The target is a DUF2384 domain-containing protein from Legionella.

Target sequence: MQTNIRSLQSIPDEVVWKSLTNLVERFDLKESEARILMGDMPRSTYTSHKAKLNRDQKERVSYLLGIYKSLRILFEDGEQARTWINRKNDLPPFKGLTPKEYMLEGGMVRLADVRKFLDFWRGY

Starting nanobody (VHH), numbered sequentially like the target: DVQLQESGGGLVQAGGSLRLSCAASGSISSFRVTGWWRQAPGKEREFVARITRDGNIALADSVKGRFTISIDSAENTLALQMNRLKPEDTAVYYCFAIGSGEYWGQGTQVTVSS

Predicted complex (target, then binder):
């Protein structure tokens, strides 16, 4: 929704950093992977956890959070939800990649593709 | 452990109908999502239809108006009614479910001759 995207700028950077930190833990992401998913965030920016975040970075966290929430709705077992991005998936758009690999190889469109895939399974 | 088993596949002439069924070792209505995917020779597996526990239905554009997905609670099965079949519907049809995890059946062959 356009209103949600534009209101992302009003969310304090601290809240977005906390969300990212939680997502990294939940998905067991490596630092390098997290930085790539954030649009090739510089290491010094990432390790600070207090740098100002631009719209693109906040949007990426929003997609990742939506992906996590969708997985928790779909899977009763939290471990199945958290590990889904690491399981090879033959379905489009993944075509044999894990969802994590799929997201790491592309830009924000790939994050949106994964979220769309999961939102479709939820029935929205 | 959850097991899914498809039945109802076979050979049918174009324009004909088939009804696929998917039985589960547990209650079919307890899954959050159930549905069907298919894979034609040399092609990627593609979405056909799904139904959520609360009754929300989605169908692939290529099958809308011809296929109907439903849950039969009395028989404890997921069904796919396939009408006006075309040769391009020829594929292995897989039952799919999401509950505690992801579950797949072994598939049933549907062949539509011209």
């Amino acid at each position: 929704m356009q209103t949600n995207i534009r209101s992302l700028q009003s969310i304090p950077d601290e809240v977005v950093w906390k969300s990212l930190t939680n997502l990294v833990e939940r998905f067991d992401l490596k630092e390098s992977e997290a930085r790539i998913l954030m649009g090739d965030m510089p290491r010094s920016t990432y390790t600070s956890h207090k740098a100002k975040l631009n719209r693109d970075q906040k949007e990426r966290v929003s997609y990742l959070l939506g992906i996590y929430k969708s997985l928790r709705i779909l899977f009763e077992d939290g471990e199945q939800a958290r590990t889904w991005i690491n399981r090879k998936n033959d379905l489009p758009p993944f075509k044999g990649l894990t969802p994590k690999e799929y997201m790491l190889e592309g830009g924000m469109v790939r994050l949106a593709d994964v979220r769309k895939f999961l939102d479709f399974w939820r029935g929205y | 452990d959850v097991q899914l088993q498809e039945s109802g596949g076979g050979l049918v002439q174009a324009g004909g109908s088939l009804r696929l069924s998917c039985a589960a070792s547990g209650s079919i209505s307890s899954f959050r999502v159930t549905g069907w995917w298919r894979q034609a020779p040399g092609k990627e597996r593609e979405f056909v239809a799904r139904i959520t526990r609360d009754g929300n239905i989605a169908l692939a554009d290529s099958v809308k108006g011809r296929f109907t997905i439903s849950i039969d609670s009395a028989e404890n099965t997921l069904a796919l009614q396939m009408n006006r079949l075309k040769p391009e519907d020829t594929a292995v049809y897989y039952c799919f479910a999401i509950g505690s995890g992801e579950y797949w059946g072994q598939g049933t062959q549907v062949t539509v001759s011209s």

All structures and binding outcomes below were predicted by computer, not measured.

## Round 1

With p.Ile98His, the binder was predicted to bind far less tightly than the starting design, which served as the template. Ile98, in CDR3, had rested against the target's Leu74, Phe75 and Trp121, and the histidine variant could not be placed reliably. A polar ring was probably a poor substitute for a branched hydrocarbon in this hydrophobic patch.

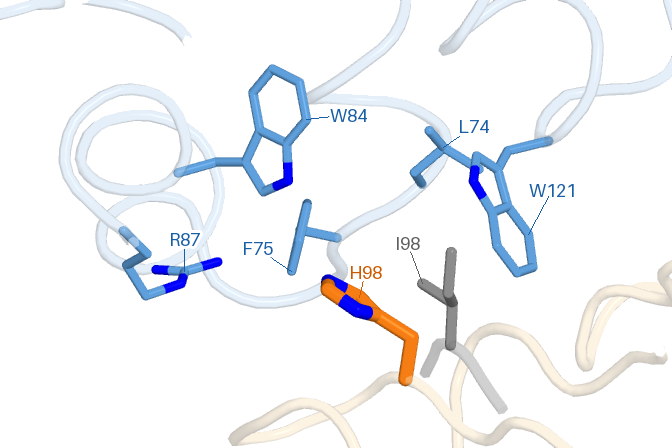
Close-up of p.Ile98His near Leu74, Phe75 and Trp121, with the old side chain gray, the new one orange and target residues blue. Each close-up shows one of several predicted models, with close polar atoms joined by dashes; the text counts only contacts that most of the models share.

## Round 2

The predicted outcome of p.Val33Trp was a less stable complex. Val33, in CDR1, had lain against the target's Trp121. The variant had no dependable binding geometry, perhaps because a large, rigid indole did not fit there.

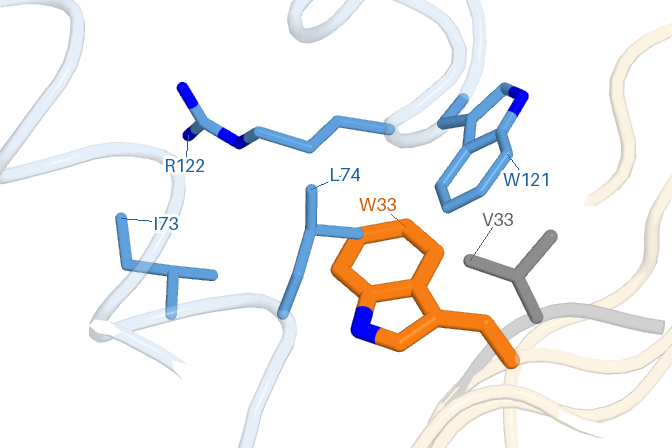
The p.Val33Trp edit with target residues Ile73, Leu74, Trp121 and Arg122.

## Round 3

Scoring p.Arg50Thr + p.Gly99Ile suggested poorer predicted binding. Arg50, in CDR2, had hydrogen-bonded to the backbone of the target's Phe120, while Gly99, in CDR3, had paired backbone to backbone with the target's Glu76. Threonine may have been too short to replace arginine, but the variant's placement was uncertain and the two edits could not be judged separately.

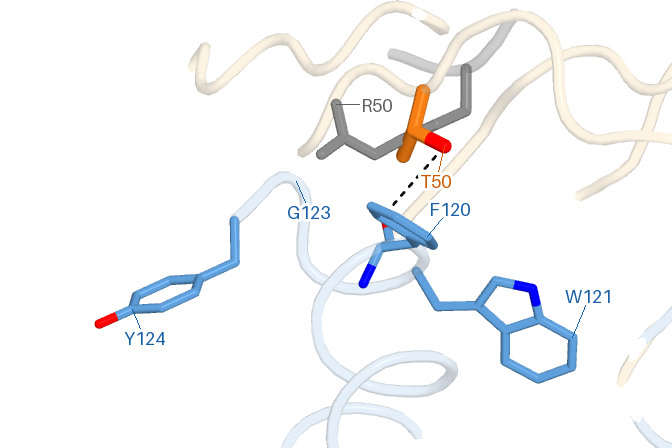
The p.Arg50Thr edit with target residues Phe120, Trp121, Gly123 and Tyr124.

## Round 4

Weaker binding was computed for p.Val33Met + p.Thr34Ser. Of these CDR1 residues, Val33 had contacted the target's Trp121, while Thr34 had no consistent partner. No convincing complex emerged, so contacts could not show which edit was responsible.

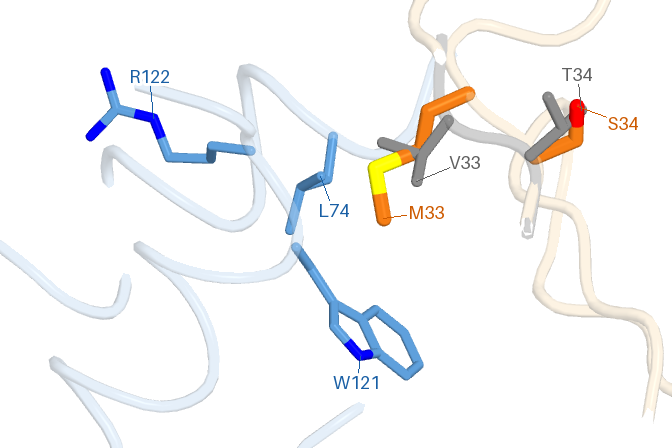
The p.Val33Met + p.Thr34Ser edits with target residues Leu74, Trp121 and Arg122.

## Round 5

With p.Gly101Leu, the binder was expected to bind less tightly. Gly101, in CDR3, had only grazed the target's Phe75 and Gln80, and the leucine variant found no reliable orientation. A purely hydrophobic side chain may have been ill suited beside the target's polar Gln80 and Arg87.

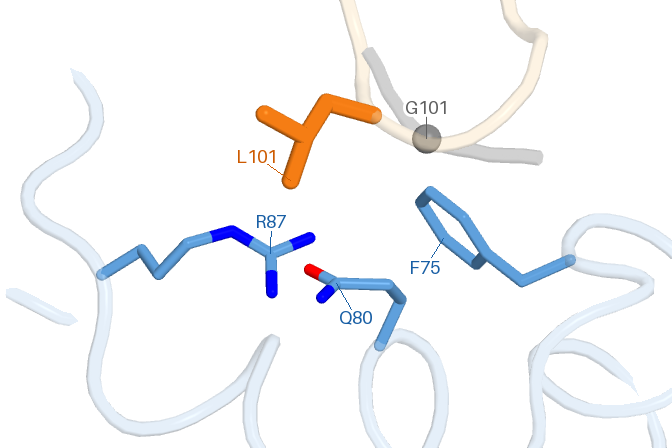
The p.Gly101Leu edit with target residues Phe75, Gln80 and Arg87.

## Round 6

The predicted outcome of p.Arg53Lys was a complex of about the same stability. Arg53, in CDR2, had only brushed the target's Glu76, and lysine kept the positive charge without making a lasting contact. Little seemed to depend on the difference, and the template retained arginine.

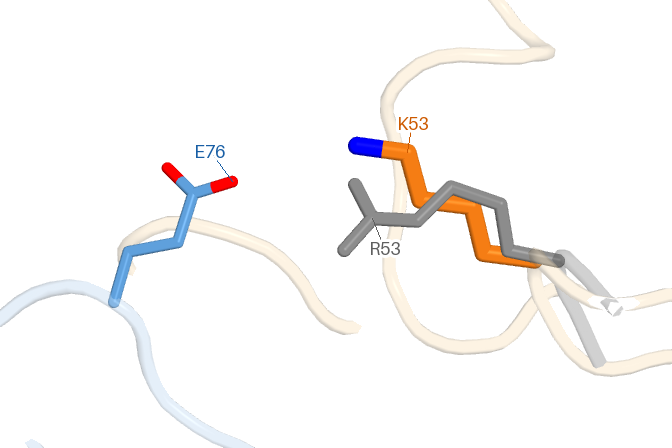
The p.Arg53Lys edit with target residue Glu76.

## Round 7

Scoring p.Arg50Tyr suggested much poorer modelled binding. The edit removed the arginine that had bonded to the target's Phe120 backbone, and left the complex poorly defined. Tyrosine can donate a hydrogen bond, but its stiff ring probably could not follow the path of the flexible arginine.

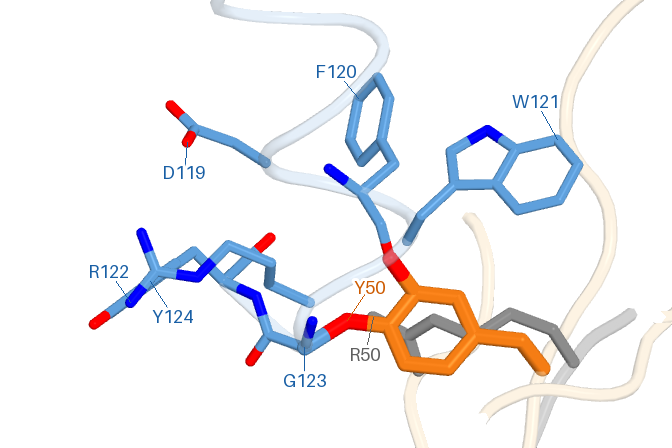
The p.Arg50Tyr edit with target residues Asp119 through Tyr124.

## Round 8

Weaker binding was computed for p.Arg50Met, again without a trustworthy structure. Methionine is long and flexible, but cannot donate the hydrogen bond to the target's Phe120. Together with the tyrosine result, this suggested that the position needed arginine's charged, hydrogen-bonding tip as well as its reach.

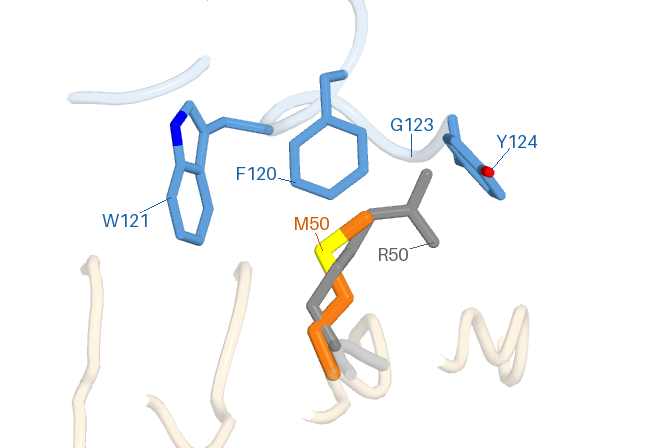
The p.Arg50Met edit with target residues Phe120, Trp121, Gly123 and Tyr124.

## Round 9

With p.Gly99Asp, the binder was predicted to bind far less tightly. Gly99 had formed a backbone hydrogen bond with the target's Glu76, so aspartate would have brought one negative charge close to another. Repulsion was a plausible cause, although the variant's position was too uncertain to confirm it.

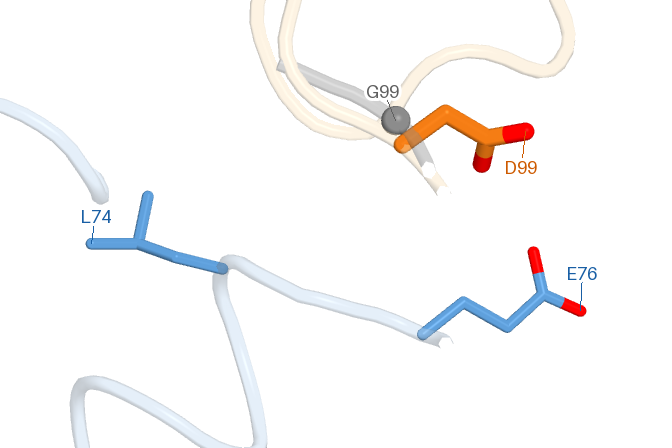
The p.Gly99Asp edit with target residues Leu74 and Glu76.

## Round 10

The predicted outcome of p.Gly101Arg was a more stable complex, and this design became the template. Where glycine had scarcely reached the target, arginine lay against its Gln80 and Arg87. This put two positive charges close together, but arginine side chains can stack, and the binder's Glu102, salt-bridged to Arg87, may have offset the repulsion.

Elsewhere, the binder's Arg50 gained packing and a hydrogen bond to the backbone of the target's Gly123. The target's Pro92 exchanged one framework partner, Trp37, for another, Glu44. The binder's Ala58 and Glu102 lost contact with the target's Phe120 and Phe75, respectively.

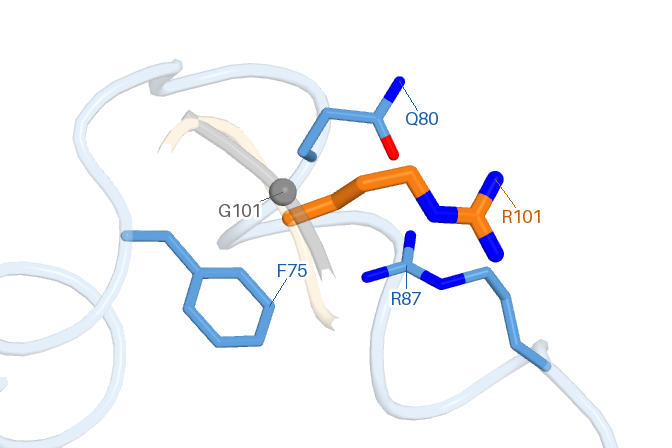
The p.Gly101Arg edit with target residues Phe75, Gln80 and Arg87.

## Round 11

Scoring p.Val33Gln + p.Thr52Val suggested better predicted binding, and both edits entered the template. Val33 had by then only skimmed the target's Leu74 and Trp121, whereas glutamine hydrogen-bonded to the Trp121 backbone. In CDR2, Thr52 had lightly touched the target's Trp121, Arg122 and Gly123, and valine grazed only Arg122.

The binder's Trp37 also gained contact with the target's Phe120, while Arg50 lost its bond to that residue's backbone. Glutamine's amide offered a plausible explanation for the gain, but neither edit was tested alone.

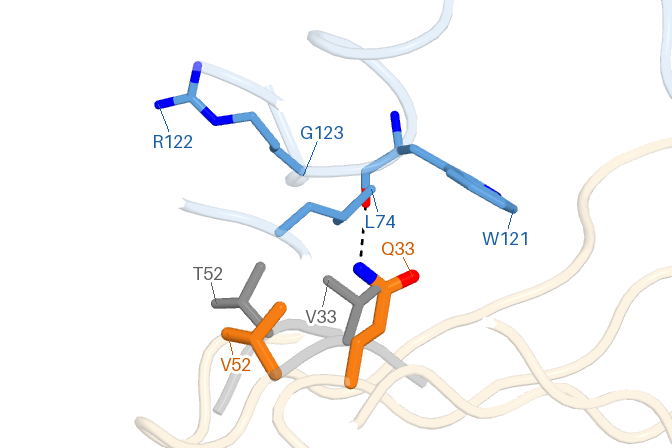
The p.Val33Gln + p.Thr52Val edits with target residues Leu74, Trp121, Arg122 and Gly123.

## Round 12

Much weaker binding was computed for p.Asn56Ser + p.Arg101Gly. In CDR2, neither the template's Asn56 nor its replacement made a persistent contact. Returning to Gly101 gave up the packing against the target's Gln80 and Arg87. The binder's Glu102 also lost its Arg87 salt bridge and its contact with the target's Trp121, which the framework's Trp104 now touched. Given round 10, losing arginine was the likelier cause, though the serine could have contributed.

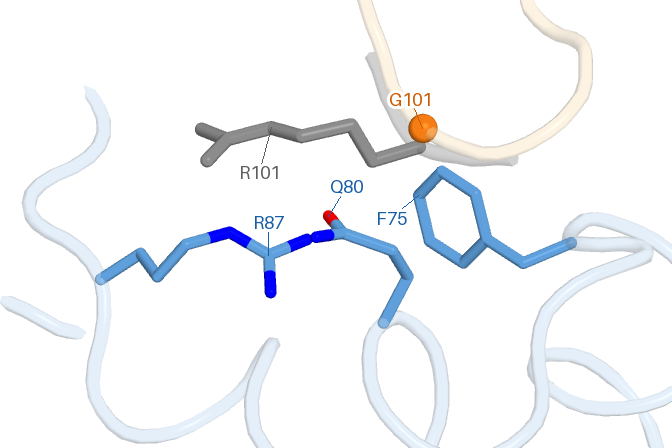
The p.Arg101Gly edit with target residues Phe75, Gln80 and Arg87.

## Round 13

With p.Gly99Asp + p.Glu102Trp, the binder was expected to bind far less tightly, and it shifted on the target. Asp99 hydrogen-bonded to the target's Trp121 in place of Glu76. In CDR3, Glu102 had touched the target's Phe75 and Trp121 and paired with Arg87, whereas tryptophan lay against Leu91, Phe117, Phe120 and Trp121.

The binder's Arg32, Gln33 and Val52 found new contacts, but links from Arg32, Arg53 and Ile98 to the target's Ile73, Glu76 and Leu74, respectively, disappeared. The new hydrophobic packing apparently did not compensate. Since Asp99 had already fared badly alone, tryptophan's own effect remained unclear.

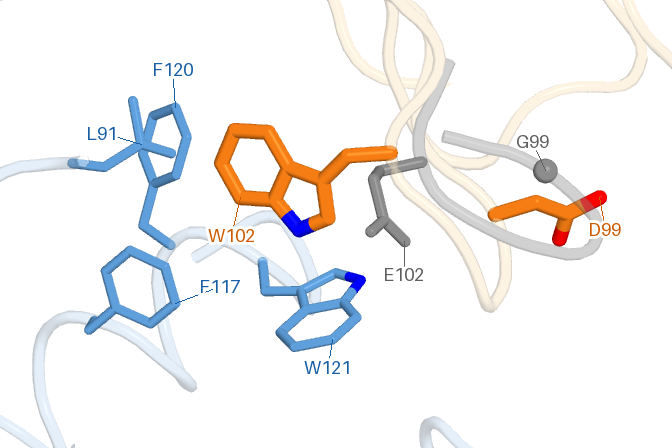
The p.Gly99Asp + p.Glu102Trp edits with target residues Leu91, Phe117, Phe120 and Trp121, the old binder laid onto the new pose.

## Round 14

The predicted outcome of p.Gly99Leu was essentially unchanged stability, so the template kept glycine. Leucine preserved the backbone hydrogen bond with the target's Glu76 and added side-chain packing against it. The position evidently had room for an uncharged side chain, although this extra contact brought no clear benefit.

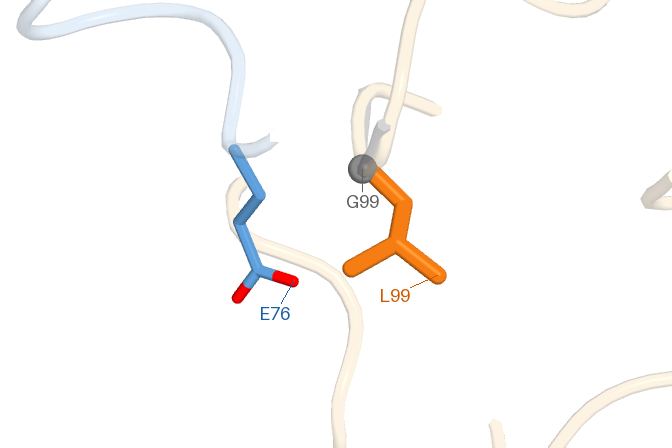
The p.Gly99Leu edit with target residue Glu76.

## Round 15

Scoring p.Arg32Tyr suggested better modelled binding, and the edit was carried forward. Arg32, in CDR1, had hydrogen-bonded to the backbone of the target's Ile73. Tyrosine instead nestled against Ile73, Leu74 and Arg122 and bonded to the Arg122 backbone. A ring that covered hydrophobic surface while still offering a polar group probably outweighed the accompanying loss of the salt bridge between the binder's Arg53 and the target's Glu76.

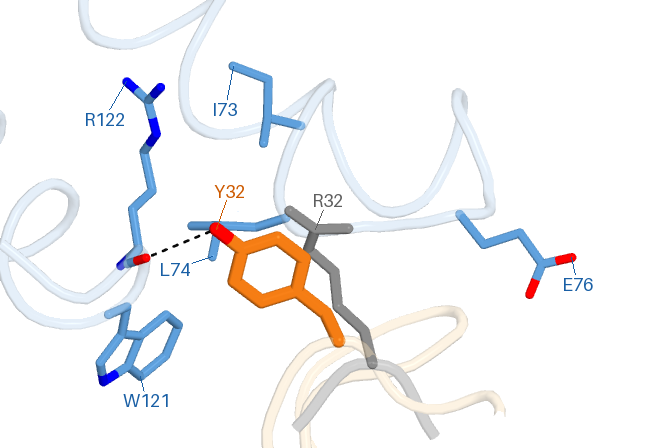
The p.Arg32Tyr edit with target residues Ile73, Leu74, Glu76, Trp121 and Arg122.

## Round 16

Much weaker binding was computed for p.Arg101Tyr. Tyrosine still lay against the target's Gln80 and Arg87, the like-charge pairing was gone, and the binder's Glu102 regained contact with the target's Phe75. These contacts did not explain the drop. With leucine and glycine also faring worse, the preference seemed to involve arginine's particular chemistry more than simply filling space.

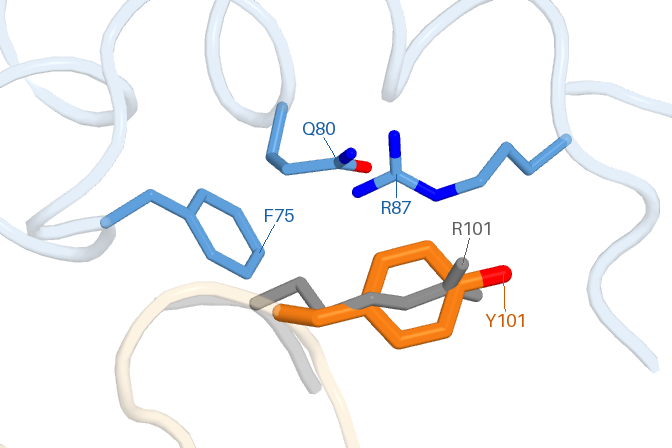
The p.Arg101Tyr edit with target residues Phe75, Gln80 and Arg87.

## Round 17

With p.Gly99Tyr, the binder was predicted to bind more tightly, and this design became the template. Tyrosine kept the backbone hydrogen bond with the target's Glu76 and packed against that residue, while the binder's Arg53 recovered its salt bridge to it. Leucine had made similar direct contacts without a gain, so the broader ring or the restored salt bridge may have made the difference.

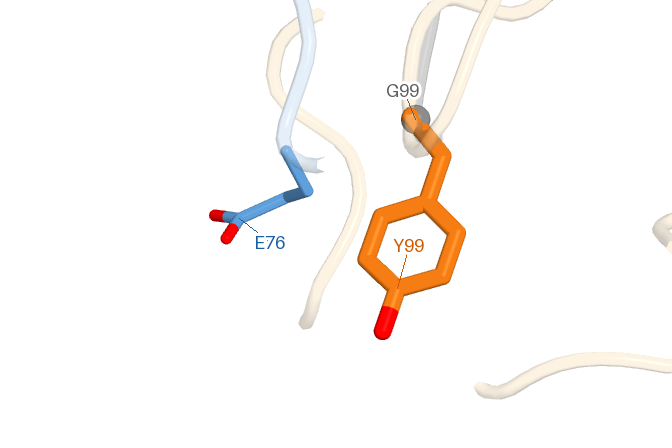
The p.Gly99Tyr edit with target residue Glu76.

## The resulting design

The best design carried p.Arg32Tyr + p.Val33Gln + p.Thr52Val + p.Gly99Tyr + p.Gly101Arg. It was predicted to bind far better than the starting nanobody, with a confidently modelled interface.

Final sequence: DVQLQESGGGLVQAGGSLRLSCAASGSISSFYQTGWWRQAPGKEREFVARIVRDGNIALADSVKGRFTISIDSAENTLALQMNRLKPEDTAVYYCFAIYSREYWGQGTQVTVSS

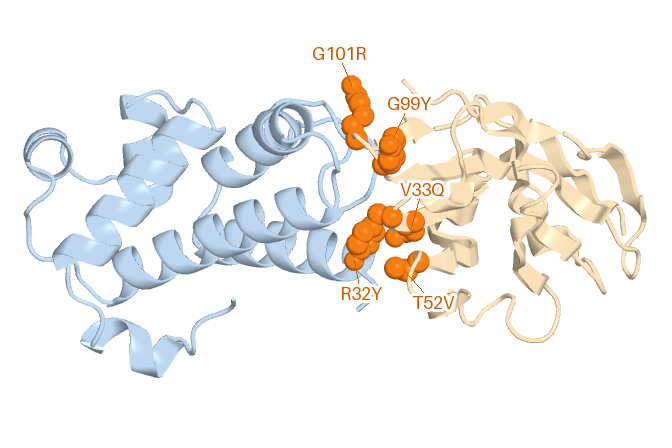
The whole final complex, with the target pale blue, the binder pale orange and side chains that differ from the start as orange spheres.

## What the predictions favored

The predictions favored hydrophobic cover for the target's Leu74, Phe75, Leu91, Phe120 and Trp121. The binder supplied it through Ile98 and Phe96, backed by framework residues Trp37, Phe47 and Trp104, which stayed unedited throughout.

Around that core, they favored side chains that could hydrogen-bond to the target's backbone: Gln33 to Trp121, Tyr32 to Arg122 and Arg50 to Gly123. The target's Glu76 was best met by Tyr99, with its backbone bond intact and Arg53 nearby. The target's Gln80 and Arg87 were best met by Arg101, despite the like charge, alongside Glu102. The framework's Glu44 added a salt bridge to the target's Lys95.

The predictions argued against histidine at binder position 98, tryptophan at 33, aspartate at 99, and the replacements tried for Arg50 and Arg101. Extra packing alone did not reliably improve predicted binding, and the favored designs added contacts while preserving the hydrophobic core and the backbone pairing with the target's Glu76.